Minibinder design against an ORF6N domain-containing protein

The target is an ORF6N domain-containing protein from Bacillota.

Target sequence: MKDLQVFEHSGIRVMTTEQLADAYGCDPQHIKQNFNNNKERFTEATHYFRLEGADLKGFKRQVENFDLPVSKFASTIYLWTKRGAARHCKMLGTNRAWDVFEELEESYFNPMRNMTPEEFLLYSARRLVEQAKAI

Starting binder sequence: SKEERKARIRADMAQIRKNRDYLRARLDARQAKLDARAAAGDNGPEQQRRENRVRRAKENIEELEEELAYDEEKLNQ

A model of the two together, with the target as the first chain:
Amino acid sequence: MKDLQVFEHSGIRVMTTEQLADAYGCDPQHIKQNFNNNKERFTEATHYFRLEGADLKGFKRQVENFDLPVSKFASTIYLWTKRGAARHCKMLGTNRAWDVFEELEESYFNPMRNMTPEEFLLYSARRLVEQAKAI
Amino acid sequence: SKEERKARIRADMAQIRKNRDYLRARLDARQAKLDARAAAGDNGPEQQRRENRVRRAKENIEELEEELAYDEEKLNQ
Repeated sequence: MKDLQVFEHSGIRVMTTEQLADAYGCDPQHIKQNFNNNKERFTEATHYFRLEGADLKGFKRQVENFDLPVSKFASTIYLWTKRGAARHCKMLGTNRAWDVFEELEESYFNPMRNMTPEEFLLYSARRLVEQAKAI
Repeated sequence: SKEERKARIRADMAQIRKNRDYLRARLDARQAKLDARAAAGDNGPEQQRRENRVRRAKENIEELEEELAYDEEKLNQ
């Protein structure tokens, strides 16, 4: 099973442009072009967060031990919310993209607060087993 | 140029309607499964997952309907 590392910004689960592009099976530049060509359809804090300067340095420190591709030379990064991922999905415009987005909703963007007690125990037990294997 | 812009907006709307119809068919199937399992007395974690899937499908359809409304507004400008 592929482990999903949850990143949050301002209490909201987010994905990098590279993560989102990988999920949709497209080039990260395509995601950037869609945003640049349709900026009026994206609202900061609703669809994305833009990190620069000290905020970006803090994010890079936060994720340095994660297995994520974050360019150390980037001066700006975008973090996409569930709403932003949906907006990119709509712009891709295929049924397959919507199938992928629904999987992301169920897995990556699924808030843990909605787990049943049984599901939470199972999730927690799997995490402990994986941690024990790392020893 | 203005006619080309409107043609692009209409093409985008047609694509959104196709995606909406696709999602509605999926919603209908998921709603039917949810209702059948509820009638069978299922109230466990799988039923909760079905409820969540139906809710999210409705939200995604609403997102597409909002996009159609936006395009309709732009088409009239």

Every structure and outcome here reflects how a model sees the interface, and none is a laboratory measurement.

The first design is N19->R/R56->D/E67->K, and predicted binding is much weaker than for the starting binder, which remains the baseline. Originally, binder N19 hydrogen-bonds to target N95 and lies against W98, binder R56 rests on target E105, and binder E67 forms salt bridges with target R41, R87 and K90. The mutant has no reliable pose. Lysine facing that positive cluster is a plausible cause, though the mutations cannot be separated.

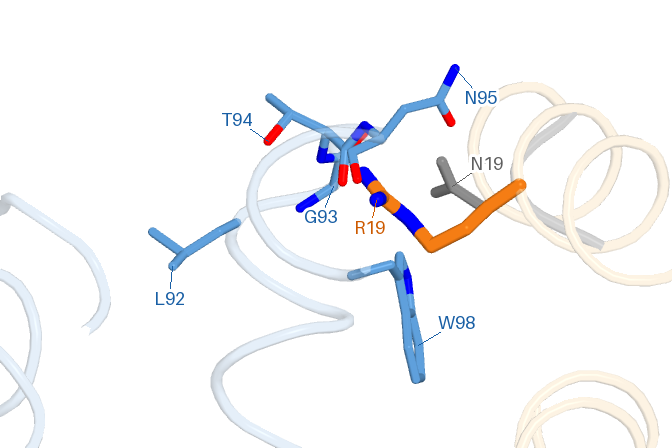
N19->R, overlaid on the earlier pose near target G93, N95 and W98, with the old side chain gray, the new one orange and target residues blue. Dashes in these pictures mark polar contacts in a single prediction; a bond that most other predictions lack is treated as absent in the text.

With N19->Y/L23->I/D71->N, predicted binding is sharply reduced, and the model cannot place the binder with confidence. Baseline residues N19 and L23, on the first helix, both touch target W98, while D71 has no lasting contact. A bulky ring and a beta-branched side chain may fit poorly around the tryptophan.

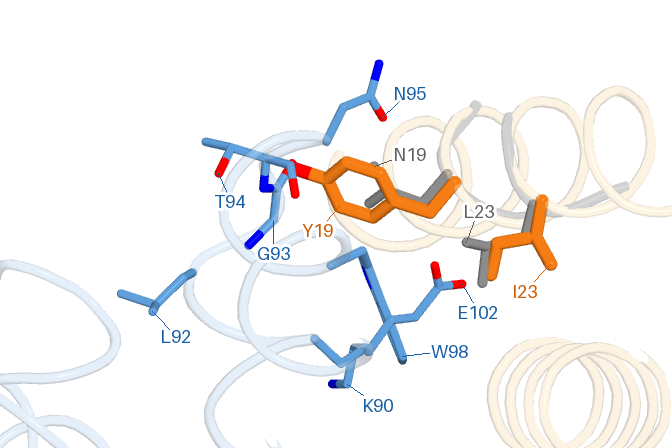
N19->Y/L23->I, overlaid on the earlier pose near target N95 and W98.

R49->E/E67->R makes predicted binding far weaker, again without a dependable pose. Binder R49 has no stable partner in the baseline, so suspicion falls on position 67, where arginine would bring a positive charge up to target R41, R87 and K90.

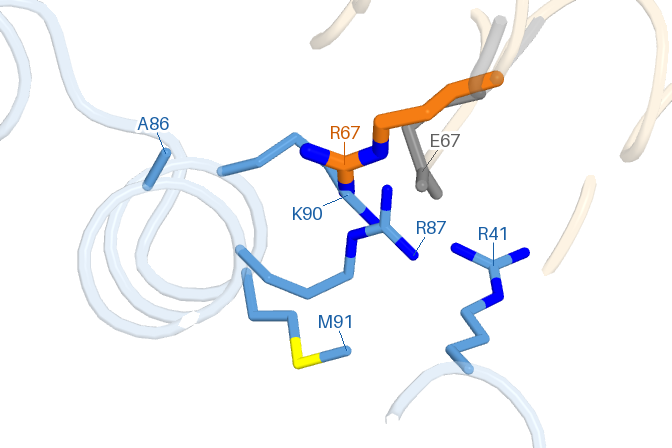
E67->R, overlaid on the earlier pose beside target R41, R87 and K90.

For N43->T/N52->D/R56->D, predicted binding is greatly improved, and this design becomes the baseline. Binder position 56, on the second helix, previously just leaned on target E105. As aspartate it forms salt bridges with target K82 and R113 and a hydrogen bond to N110, although it stays close to the like-charged E105. Binder D52 now touches target R113, binder E59 pairs with target K82, and the loop residue at 43 remains out of contact. Acidic groups appear to suit this basic patch, though no mutation is isolated. R56->D also appeared in the first design, whose loss therefore probably involved its other mutations.

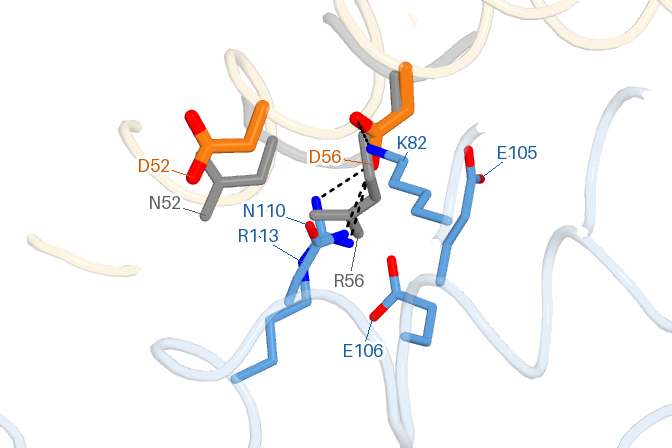
N52->D/R56->D with target K82, E105, N110 and R113.

Predicted binding is much weaker with Y22->F/D56->S/E63->I. Without its hydroxyl, binder residue 22 loses the hydrogen bond to target D99, though it still lies against N95. Serine at 56 hydrogen-bonds to target E105 but gives up the salt bridges to K82 and R113. Isoleucine at 63 loses the salt bridge to target R87 and only grazes A86 and W98. Any of these losses could contribute.

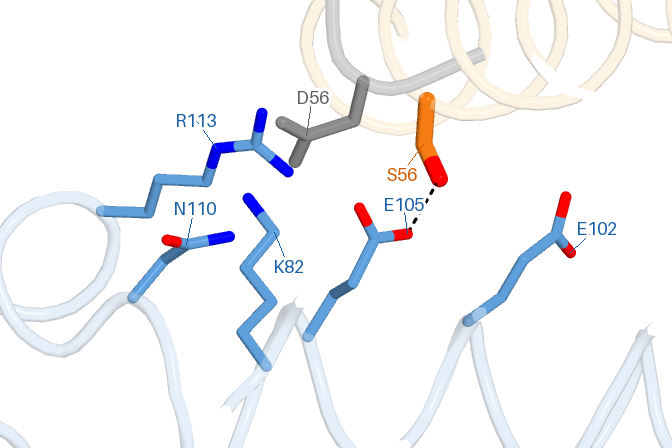
D56->S among target K82, E105, N110 and R113.

The next design, I16->V/Y22->W, has reduced predicted binding. The shorter valine no longer reaches target K90. Tryptophan at 22 adds contact with target W98 but lacks tyrosine's hydrogen bond to D99. Salt bridges from binder D12 to target K90 and from binder E67 to target R87 also disappear, so the larger ring seems not to repay what is lost.

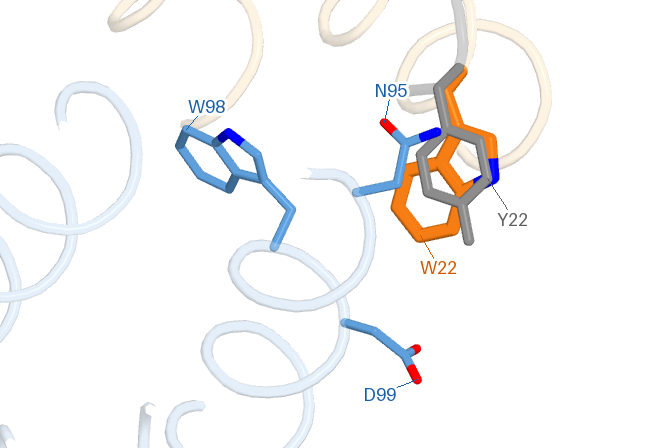
Y22->W beside target N95, W98 and D99.

R30->N/E67->Y leaves predicted binding far weaker and the pose uncertain. Both mutations remove a charge that the baseline uses: binder R30 pairs with target E102, and binder E67 with target R41, R87 and K90. Neither neutral replacement can form a salt bridge.

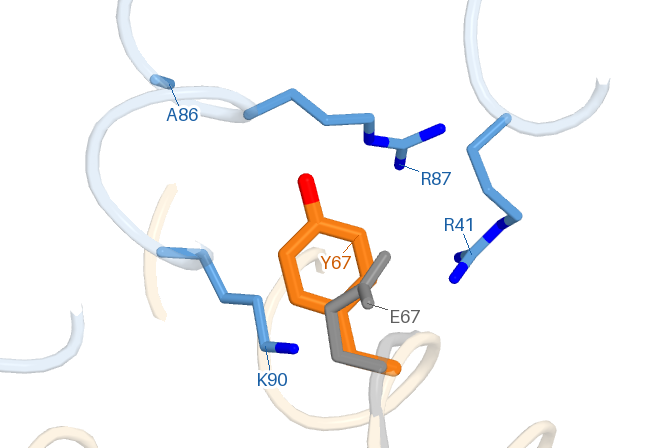
E67->Y, overlaid on the earlier pose near target R41, R87 and K90.

With Q15->N/N19->S/D56->R, predicted binding is weaker. The pose shifts, and the hydrogen bond from binder residue 15 moves from the backbone of target G93 to that of M91. Serine at 19 hydrogen-bonds to target W98 in place of G93 and N95. The restored arginine at 56 pairs with target E105, but the links to K82, N110 and R113 are gone, as is the bridge from binder E59 to target K82. This is consistent with the basic patch being the more useful partner.

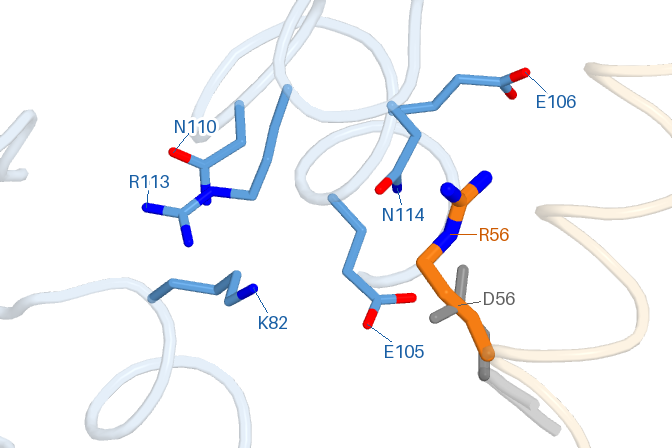
D56->R near target K82, E105, N110 and R113.

Y22->F/L23->Q/N60->S brings a large reduction in predicted binding, with no trustworthy pose. In the baseline, binder L23 and N60 meet target W98 from different helices, and N60 also touches target F101 and hydrogen-bonds to E105. A polar glutamine and a short serine probably cover this aromatic surface less well, while phenylalanine at 22 cannot hydrogen-bond to target D99.

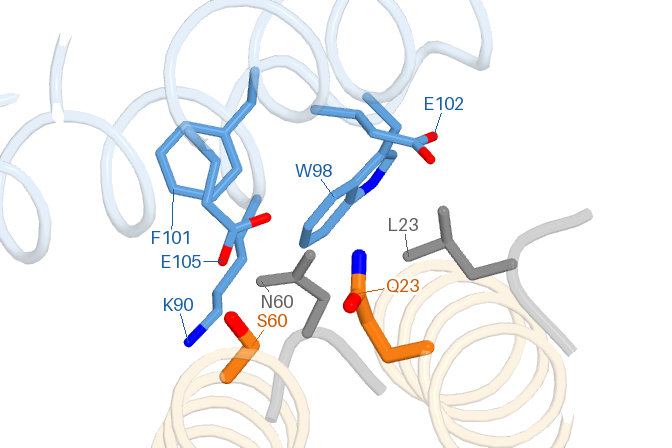
L23->Q/N60->S around target W98, F101 and E105.

Predicted binding is also far weaker for Y22->R/R53->N/E67->W, which the model cannot dock convincingly. The mutations remove the binder tyrosine lying on target N95 and D99, the arginine paired with target E106, and the glutamate serving target R41, R87 and K90. The combined loss of these polar partners may explain the result.

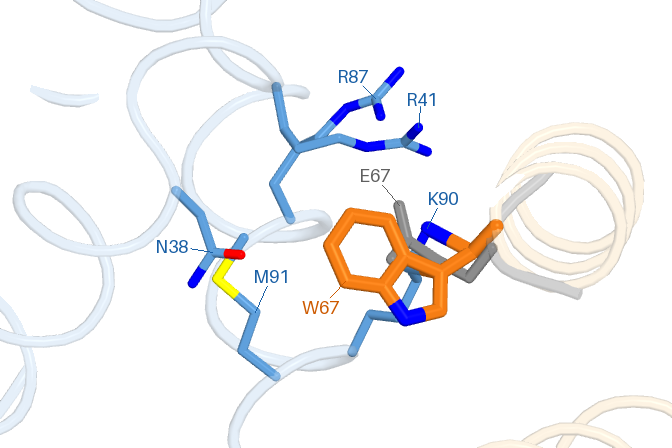
E67->W near target R41, R87 and K90.

In the design Q15->D/N19->D/D52->E, predicted binding is strongly reduced and no clear pose emerges. Binder Q15 and N19 both hydrogen-bond to the backbone of target G93 in the baseline. Their amides can donate hydrogen bonds, which charged aspartates cannot, a possible reason for the loss. The effect of lengthening binder D52 beside target R113 is unknown.

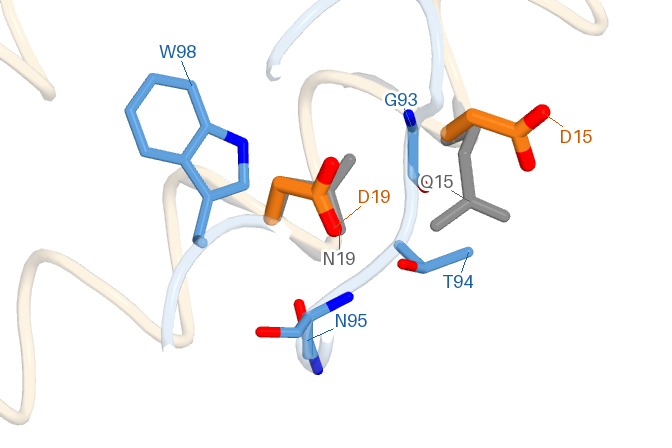
Q15->D/N19->D, overlaid on the earlier pose near target G93, N95 and W98.

R49->P/D56->S gives much weaker predicted binding. Binder R49 only brushes target R113, so little direct contact is lost there, but proline may disturb the second helix. Serine at 56 again trades the links to target K82, N110 and R113 for a hydrogen bond to E105. Both serine designs suffer large losses, which supports aspartate here without isolating its effect.

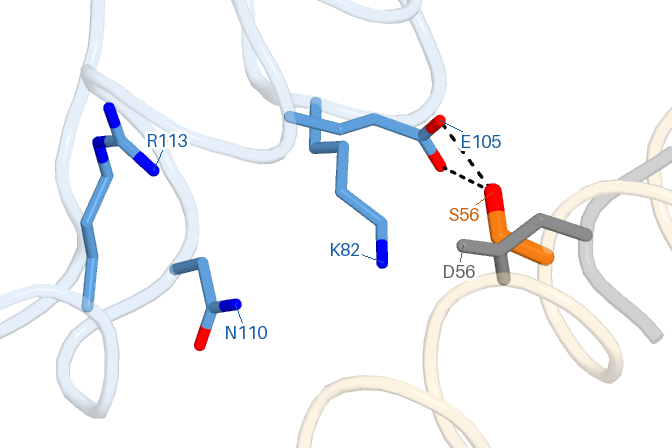
D56->S beside target K82, E105, N110 and R113.

With Q48->I/E63->F, predicted binding is stronger, and both mutations carry into a new baseline. Binder position 48, previously without a steady partner, now sits against target S124 and L128. Phenylalanine at 63 gives up the salt bridge to target R87 but lies against A86, R87, K90 and W98. Its ring probably suits the tryptophan and the nonpolar stems of those basic residues, a surface isoleucine scarcely reached.

The pose also shifts, bringing binder P45 onto target F120, binder E51 to target Q131 and binder D52 into a salt bridge with target R127. Binder D56 lets go of target R113, and binder Q15 loses its hydrogen bond to target G93. The gain could come from either mutation or both.

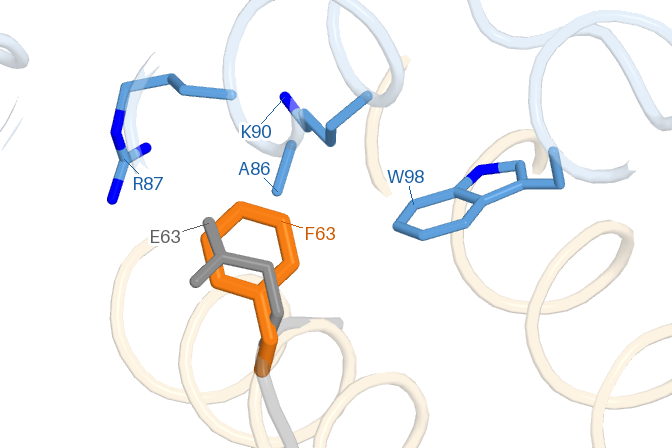
E63->F among target A86, R87, K90 and W98, with the old binder overlaid on the new pose.

Predicted binding is greatly reduced by R53->G/E59->D/F63->W. Glycine removes the salt bridge to target E106 and may loosen the helix, while the shorter acid at 59 loses a faint contact with target K82. Tryptophan at 63 touches the same target residues as phenylalanine, so its contacts do not explain the drop. Elsewhere, binder I48 moves off target L128 and binder N60 off target F101.

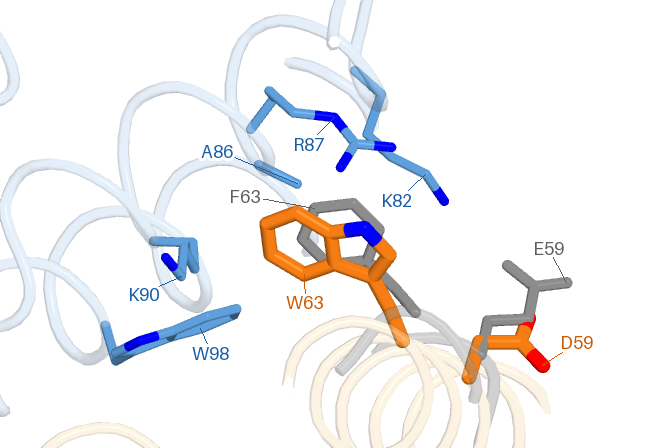
E59->D/F63->W near target K82, A86, R87, K90 and W98.

For D12->L/R30->N, predicted binding is weaker. These first-helix positions lose their salt bridges, to target K90 and E102 respectively, and neither replacement finds a stable partner. Binder I48 also leaves target L128. The binder still holds a pose, suggesting that E67->Y contributed to the more severe loss seen earlier with R30->N.

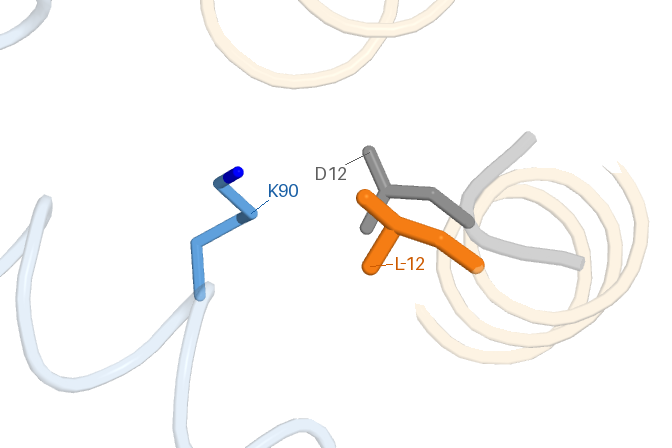
D12->L beside target K90.

E51->Q/F63->Y/E67->Q reduces predicted binding. Glutamine at 51 loses the hydrogen bond to target Q131. Tyrosine at 63 gains one to target R87 but no longer touches A86, and binder I48 slips off target L128. Glutamine at 67 retains only a hydrogen bond to target R41 in place of the salt bridges, suggesting that glutamate's charge matters as well as its shape.

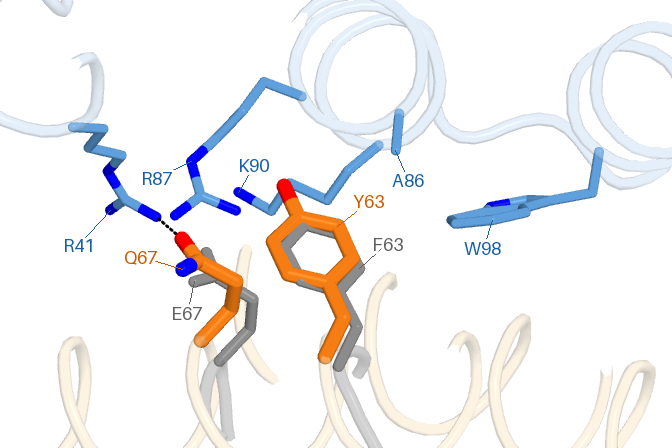
F63->Y/E67->Q with target R41, A86, R87, K90 and W98.

The best design overall carries N43->T/Q48->I/N52->D/R56->D/E63->F. Its predicted binding is much stronger than the starting binder's, and its interface is modelled with confidence.

Final binder sequence: SKEERKARIRADMAQIRKNRDYLRARLDARQAKLDARAAAGDTGPEQIRREDRVRDAKENIEFLEEELAYDEEKLNQ

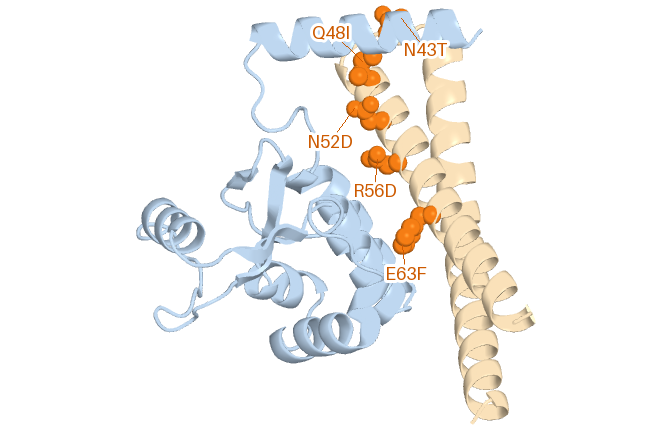
The whole final complex, with the target pale blue, the binder pale orange and the side chains that differ from the start as orange spheres.

The predictions favor a binder that covers target W98 and matches the charges around it, although every design changes several positions, so individual preferences are inferences. Binder N19, L23, N60, F63 and L64 surround the tryptophan. Amides at 19 and 60, leucine at 23 and phenylalanine at 63 are the best supported choices, while L64 is untested. Nearby, binder Y22 supplies a hydroxyl for target D99, binder I16 reaches target K90, and binder I48 extends the nonpolar contact to target S124 and L128.

The target's basic residues favor acidic binder partners: E67 for R41, R87 and K90, D12 for K90, D56 for K82, and D52 for R127. Its acidic stretch, D99, E102 and E106, is met by binder arginines at 26, 30, 49 and 53. The predictions argue most consistently against replacing binder E67, since every design with a basic, aromatic or amide residue there has weaker predicted binding. They also disfavor serine or arginine at 56, aspartates facing the target G93 loop, and proline or glycine in the middle or early turns of the second helix.